# Fitting a nanobody to 7,8-dihydroneopterin aldolase

A site built largely from loops, with greasy side chains among polar groups and exposed backbone, poses a double problem. A binder must cover the hydrophobic parts while replacing the hydrogen bonds that buried polar groups once made with water. This site lay on 7,8-dihydroneopterin aldolase from Actinomycetota. All structures and binding changes here were computed, not measured.

Target sequence: MTDRIELKGIQAIGTIGVLPEEQERAQPFEVDITVESDLSKSGQTDSLNDTVNYAEVTEAIVTVVSNENHFLLERVAERIAEETLKIDRVEAVNITVKKMRPPVPHHLEYSAVTIRRER

Starting nanobody: EVQLVESGGGLVQPGGSLTLSCAASGFIDLNKLTAWYRQAPGKKRELVAGINSGGYIPYMDSVKGRFTISRDNAKNSVYLQMNSLRAEDTAVYYCATKVNPDGGPSPYDGRLLWGQGTLVTVSS

Here is the predicted structure of the unmutated complex.
Amino acid sequence: MTDRIELKGIQAIGTIGVLPEEQERAQPFEVDITVESDLSKSGQTDSLNDTVNYAEVTEAIVTVVSNENHFLLERVAERIAEETLKIDRVEAVNITVKKMRPPVPHHLEYSAVTIRRER
Amino acid sequence: EVQLVESGGGLVQPGGSLTLSCAASGFIDLNKLTAWYRQAPGKKRELVAGINSGGYIPYMDSVKGRFTISRDNAKNSVYLQMNSLRAEDTAVYYCATKVNPDGGPSPYDGRLLWGQGTLVTVSS
């Protein structure tokens, strides 16, 4: 059985997209991540040293979305996976990246991609 | 003061090849995000191919297998090799790169710096 940590609704501003205007105007993105990690030791020790650092995961995500230059949501999701899998005790990640204002002429809550990557 | 300079456009027959070049003058980091866009008469400017900071390269579907984007970091240049050209590829091709407007580290305010364009005409 694989324990997991959920971080939902991480909001960040970015300039991700294939359209020129998307590259020039900051837009809202939202990221959900589920981190698979063995939580049995931290459950016994009550120690931050024995678990996944939630702040480090959040910072990695915001940094990718806000500070990296990408065209596709799929590429952003892959970069988030690469960076979060470097964090100690992270065994696998499930990531959804949402573009909250997709550039379509219709009402749509968001467009998103979901991936899973493991060590 | 900082400019992108495109070159390599011209008239070519269907099935022919051209290599477009985009060179930056001044202090510009083409490693952030650089792309070729094109605009045919009466149409909107569309992404042809790009390179992001990780070297990942999206192509528009109609050019996959025919066009290749590459980057020479030592020369601060990006290239578009266009093979098996078709009449539908006729357009003005623009090089664009992501820059920060004030040269600062702002994560939100990046802009596209554009070249003046180079015309590619594919005609029998």

Residues are numbered sequentially along each chain, without an antibody numbering scheme.

## 1. Glycine 110 to isoleucine

Changing glycine 110 to isoleucine, in the binder's CDR3 loop, left the modelled interaction about the same. Glycine only grazed the target's Gln23 and Glu24, and isoleucine added just a faint touch of Thr15. The extra hydrocarbon apparently found little to cover, and the starting design stayed.

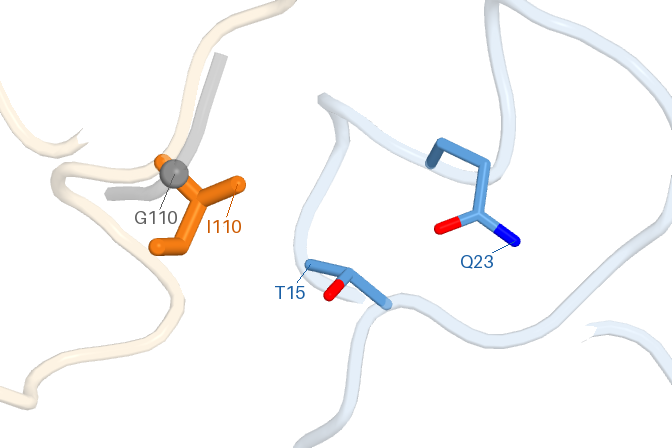
Glycine 110 (gray) to isoleucine (orange), with the target's Thr15 and Gln23 (blue). In every panel, a dashed line is a polar contact in that particular model; only those that persist from model to model count as bonds in the text.

## 2. Asparagine 52 to glutamine, lysine 98 to leucine

Pairing asparagine 52 to glutamine in CDR2 with lysine 98 to leucine in CDR3 made the modelled interaction far weaker. Asparagine had hydrogen-bonded to the target's His70, and lysine to its Thr15, Gln23 and Asn69. Leucine's side chain cannot make such bonds, but the mutant could not be placed reliably, and neither edit could be blamed alone.

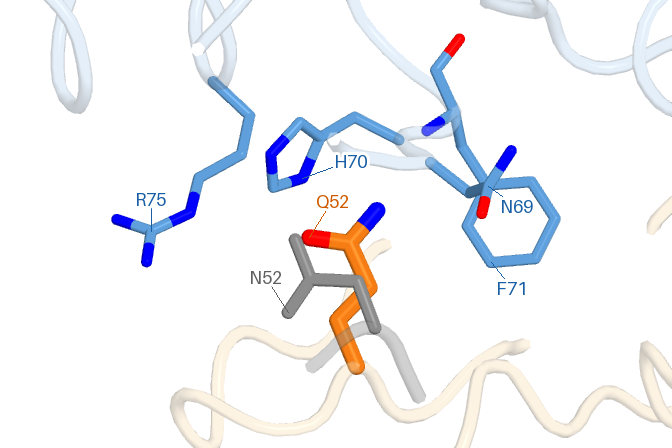
Asparagine 52 to glutamine, with the target's Asn69, His70, Phe71 and Arg75.

## 3. Asparagine 52 to tryptophan

The single edit of asparagine 52 to tryptophan also weakened the modelled interaction sharply. Asparagine had nestled against the target's His70 and Phe71, where a bulky indole probably lacked room. No trustworthy arrangement emerged to confirm this.

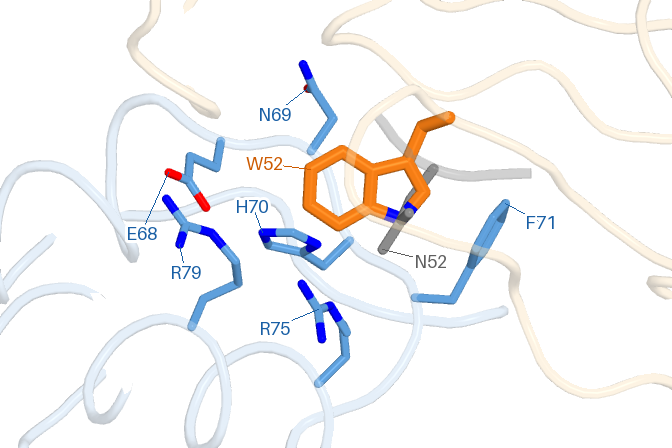
Asparagine 52 to tryptophan, overlaid on the earlier design's pose, near the target's Asn69, His70 and Phe71.

## 4. Proline 101 to serine

Proline 101 to serine, in CDR3, made no appreciable difference to the modelled interaction and was not kept. Neither residue touched the target consistently. Elsewhere, the binder's Lys98 lost its bond to target Asn69, and the binder's Tyr108 left target Ile13 and Ala26, at no evident cost.

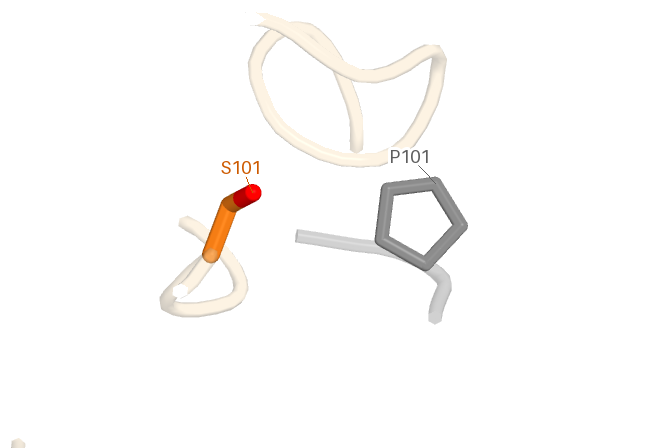
Proline 101 to serine, with the old binder overlaid on the new pose and no target residue close enough to draw.

## 5. Glycine 110 to threonine

With glycine 110 to threonine, the modelled interaction got stronger, and this mutant became the best design so far. Like isoleucine, threonine merely brushed the target's Thr15, Gln23 and Glu24, so its own contacts did not explain the gain. It may have settled the loop: the binder's Pro107 now met target Ile13, while its Lys98 leaned on target Asn69 and traded a bond to the backbone of Gln23 for one to that of Thr15.

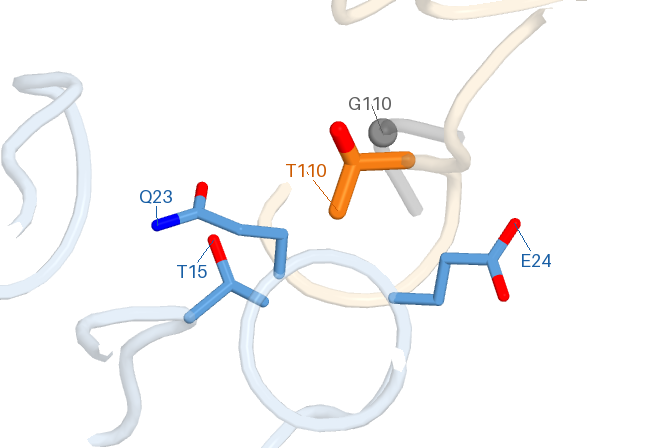
Glycine 110 to threonine, with the target's Thr15, Gln23 and Glu24.

## 6. Glycine 50 to arginine

The modelled interaction became far weaker on changing glycine 50 to arginine in CDR2. Glycine had sat just within reach of the target's Phe71. The mutant's placement was uncertain, but a long, charged side chain plausibly had nowhere to go beside that ring.

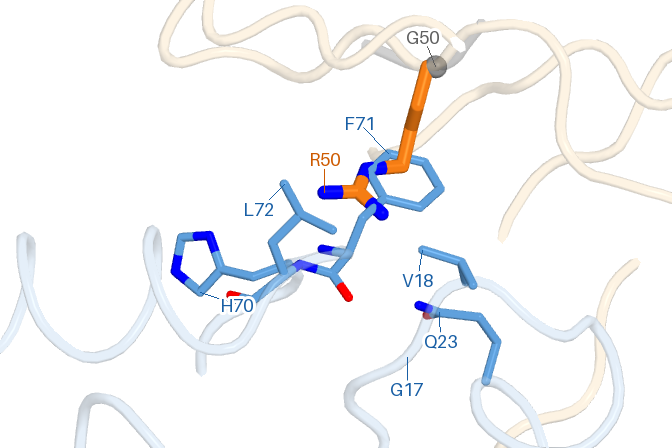
Glycine 50 to arginine, overlaid on the earlier design's pose, near the target's Val18, Phe71 and Leu72.

## 7. Lysine 98 to isoleucine

Lysine 98 to isoleucine gave a weaker modelled interaction. Isoleucine still rested on the target's Asn69 but made none of lysine's hydrogen bonds to Thr15, Gln23 and Asn69. This polar cluster seemed to prefer an amino group on a flexible stalk to hydrocarbon alone.

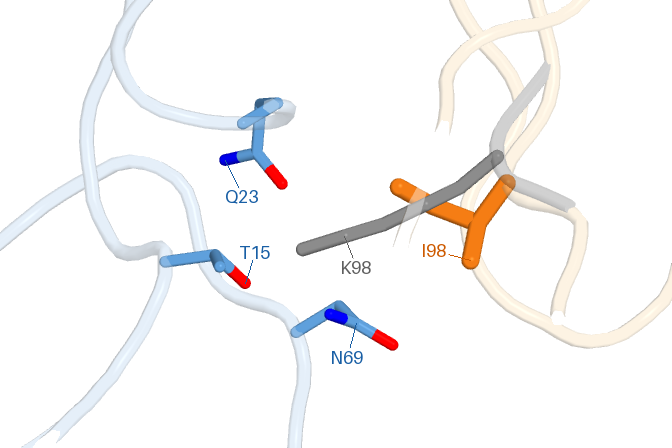
Lysine 98 to isoleucine, with the target's Thr15, Gln23 and Asn69.

## 8. Asparagine 52 to serine, proline 105 to threonine

Together, asparagine 52 to serine and proline 105 to threonine strengthened the modelled interaction, and both were carried forward. Serine gave up the bond to the target's His70 and lay against Phe71. Its binder neighbour Ser53 gained hydrogen bonds to the backbone of target Asn69, perhaps because a smaller residue let CDR2 approach. In CDR3, threonine pressed on target Asn67, which proline had only skimmed. Either edit, or both, could have supplied the gain.

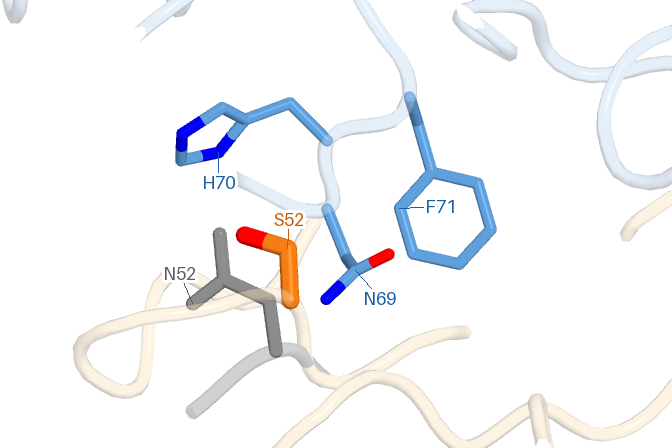
Asparagine 52 to serine, with the target's Asn69, His70 and Phe71.

## 9. Leucine 112 to alanine

Trimming leucine 112 to alanine in CDR3 left the modelled interaction far weaker. Leucine had spanned Pro20, Gln23 and Glu24 on a target helix, with its backbone bonded to Glu24. Alanine retained only the packing against Glu24. New hydrogen bonds elsewhere apparently could not make up for the lost coverage.

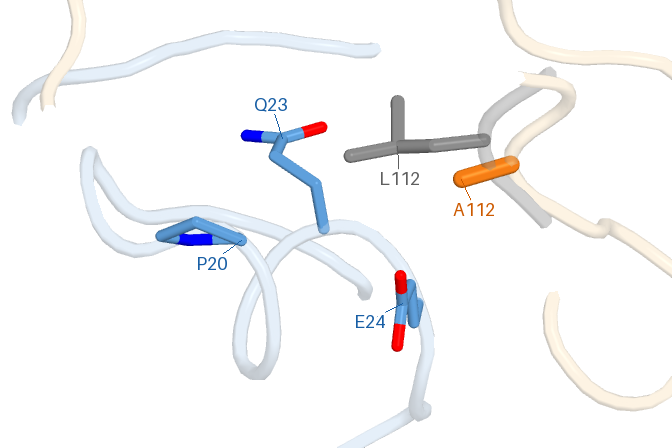
Leucine 112 to alanine, with the target's Pro20, Gln23 and Glu24.

## 10. Threonine 110 to tyrosine

The modelled interaction held roughly steady with threonine 110 to tyrosine. The ring reached the target's Asn69, which threonine had not, but an added contact need not bring a net benefit. Threonine stayed.

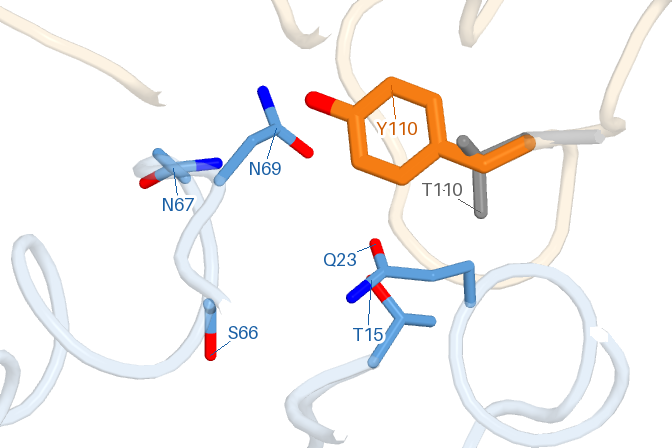
Threonine 110 to tyrosine, near the target's Thr15, Gln23 and Asn69.

## 11. Glycine 50 to phenylalanine

Glycine 50 to phenylalanine greatly weakened the modelled interaction. The new ring did engage the target's Phe71 and Leu72. However, the binder's Ser52 came off Phe71, and its Ser53 lost the bonds to the target's Asn69 backbone. Taken with the arginine mutant, this suggested that bulk here wedged CDR2 away.

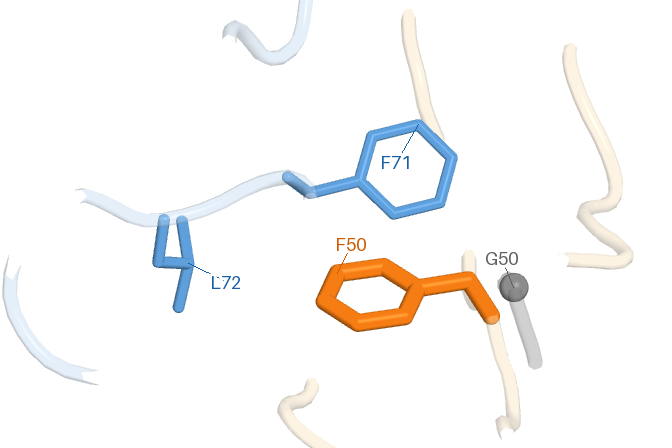
Glycine 50 to phenylalanine, with the target's Phe71 and Leu72.

## 12. Lysine 98 to threonine, leucine 112 to arginine

A far weaker modelled interaction followed from lysine 98 to threonine combined with leucine 112 to arginine. No dependable complex was predicted. Threonine was probably too short for lysine's polar partners, and arginine may have fitted poorly where leucine had covered the target helix, but their effects could not be separated.

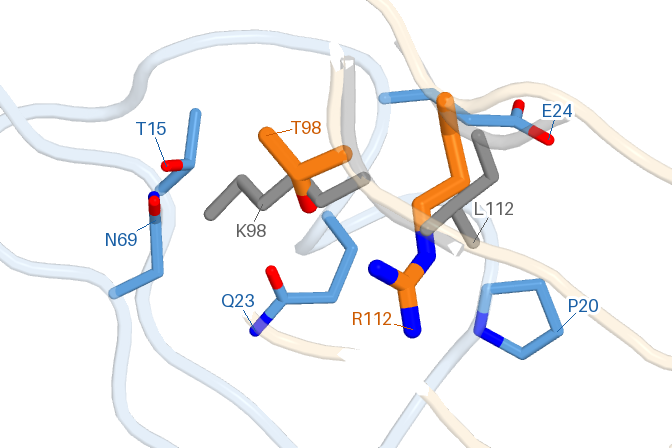
Lysine 98 to threonine and leucine 112 to arginine, with the target's Thr15, Pro20, Gln23, Glu24 and Asn69.

## 13. Leucine 33 to threonine, alanine 35 to leucine

Two CDR1 edits, leucine 33 to threonine and alanine 35 to leucine, made the modelled interaction much weaker. Both original residues had touched the target's Phe71, and leucine also Asn69. Redistributing their bulk may have spoiled the fit around the ring, although the mutant's position was too uncertain to tell.

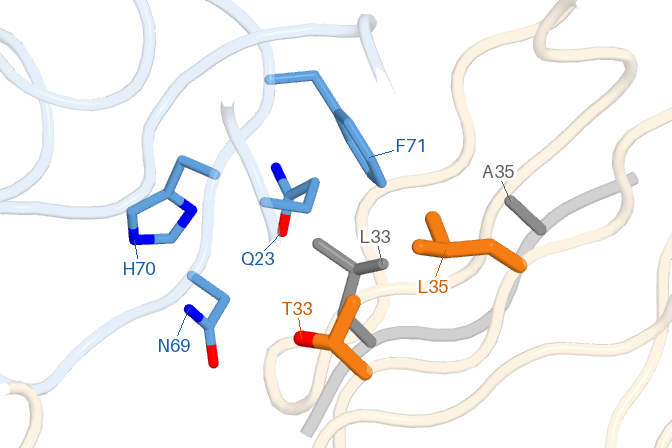
Leucine 33 to threonine and alanine 35 to leucine, with the target's Gln23, Asn69, His70 and Phe71.

## 14. Proline 58 to isoleucine

Proline 58 to isoleucine, in CDR2, made the modelled interaction stronger and joined the best design so far. Proline had contacted only the target's Phe71, whereas isoleucine covered Leu72 as well. The binder's Ser52 also bonded to target His70, and its Lys98 to the backbone of target Gln23. This position seemed able to reach the hydrophobic pair without the crowding inferred at position 50.

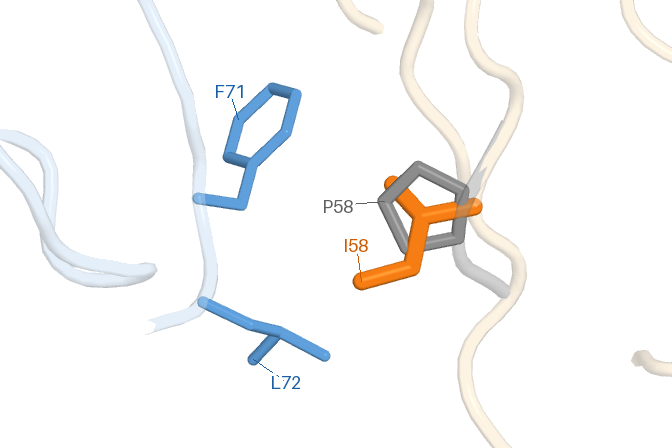
Proline 58 to isoleucine, with the target's Phe71 and Leu72.

## 15. Leucine 33 to histidine, tyrosine 56 to glutamate

The modelled interaction weakened steeply with leucine 33 to histidine plus tyrosine 56 to glutamate, the latter in CDR2. Histidine kept leucine's partners and added target Gln23, while glutamate, like tyrosine, lay against target Arg75. Yet the binder's Tyr37 lost its bond to the target's Val18 backbone, and its Ser52 let go of target His70 and Phe71. Those losses may have outweighed any charge attraction, though which edit caused them was unclear.

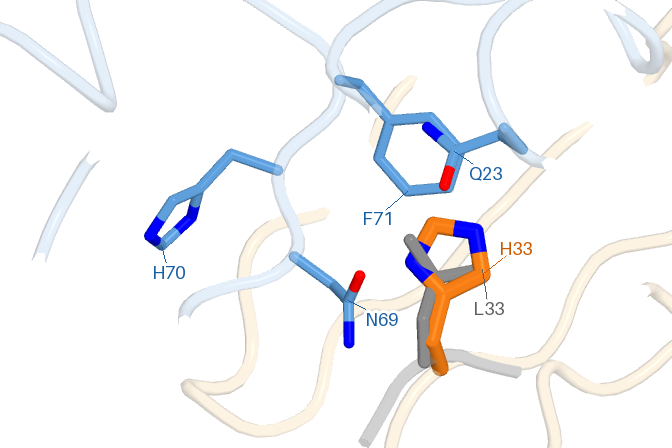
Leucine 33 to histidine, with the target's Gln23, Asn69, His70 and Phe71.

## 16. Arginine 111 to leucine, leucine 112 to tryptophan

Changing arginine 111 to leucine and leucine 112 to tryptophan, both in CDR3, produced a far weaker modelled interaction. Position 111 lost its contact with the target's Glu24, along with a complementary charge. Tryptophan missed target Pro20 and lacked the backbone bond to Glu24, and the binder's Lys98 shed part of its hydrogen bonding. The pair probably disturbed how the loop sat.

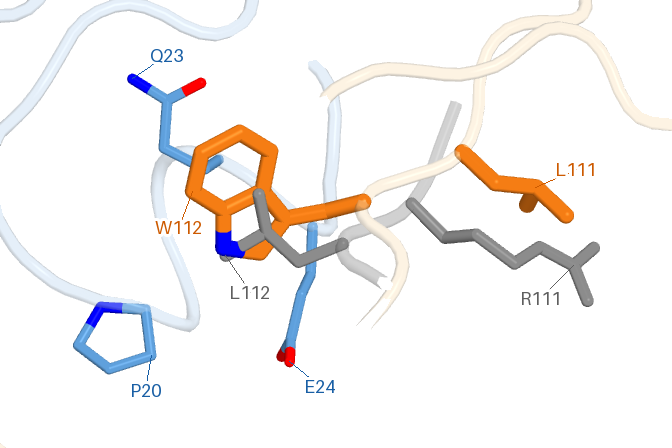
Arginine 111 to leucine and leucine 112 to tryptophan, with the target's Pro20, Gln23 and Glu24.

## The final design and what the target wants

Mutant 14 was the best overall, with a far stronger modelled interaction than the start. It carried asparagine 52 to serine, proline 58 to isoleucine, proline 105 to threonine and glycine 110 to threonine.

Final nanobody: EVQLVESGGGLVQPGGSLTLSCAASGFIDLNKLTAWYRQAPGKKRELVAGISSGGYIIYMDSVKGRFTISRDNAKNSVYLQMNSLRAEDTAVYYCATKVNPDGGTSPYDTRLLWGQGTLVTVSS

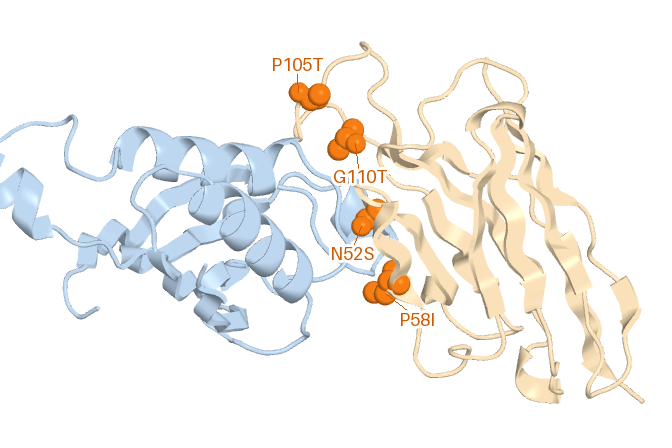
The final complex, with the target pale blue, the binder pale orange and side chains that differ from the start as orange spheres.

The predictions favored a snug hydrophobic cradle for the target's Phe71, formed by the binder's Leu33, Ala35, Leu47 and Ile58, with the last extending to target Leu72. Nearby they favored small binder residues, Gly50 and Ser52, although serine was tested only alongside Thr105. In CDR3 they preferred a long hydrogen-bond donor, Lys98, for the target's Thr15, Gln23 and Asn69, and a medium aliphatic side chain, Leu112, across its helix. The framework's Tyr37 and Trp114 also covered target Pro20 there, but were never varied. At binder position 110, threonine helped and tyrosine did about as well.

The predictions argued against bulk at binder positions 50 and 52, removing the amino group at 98 and shortening the side chain at 112. Added packing was favored where it left the neighbouring hydrogen bonds intact.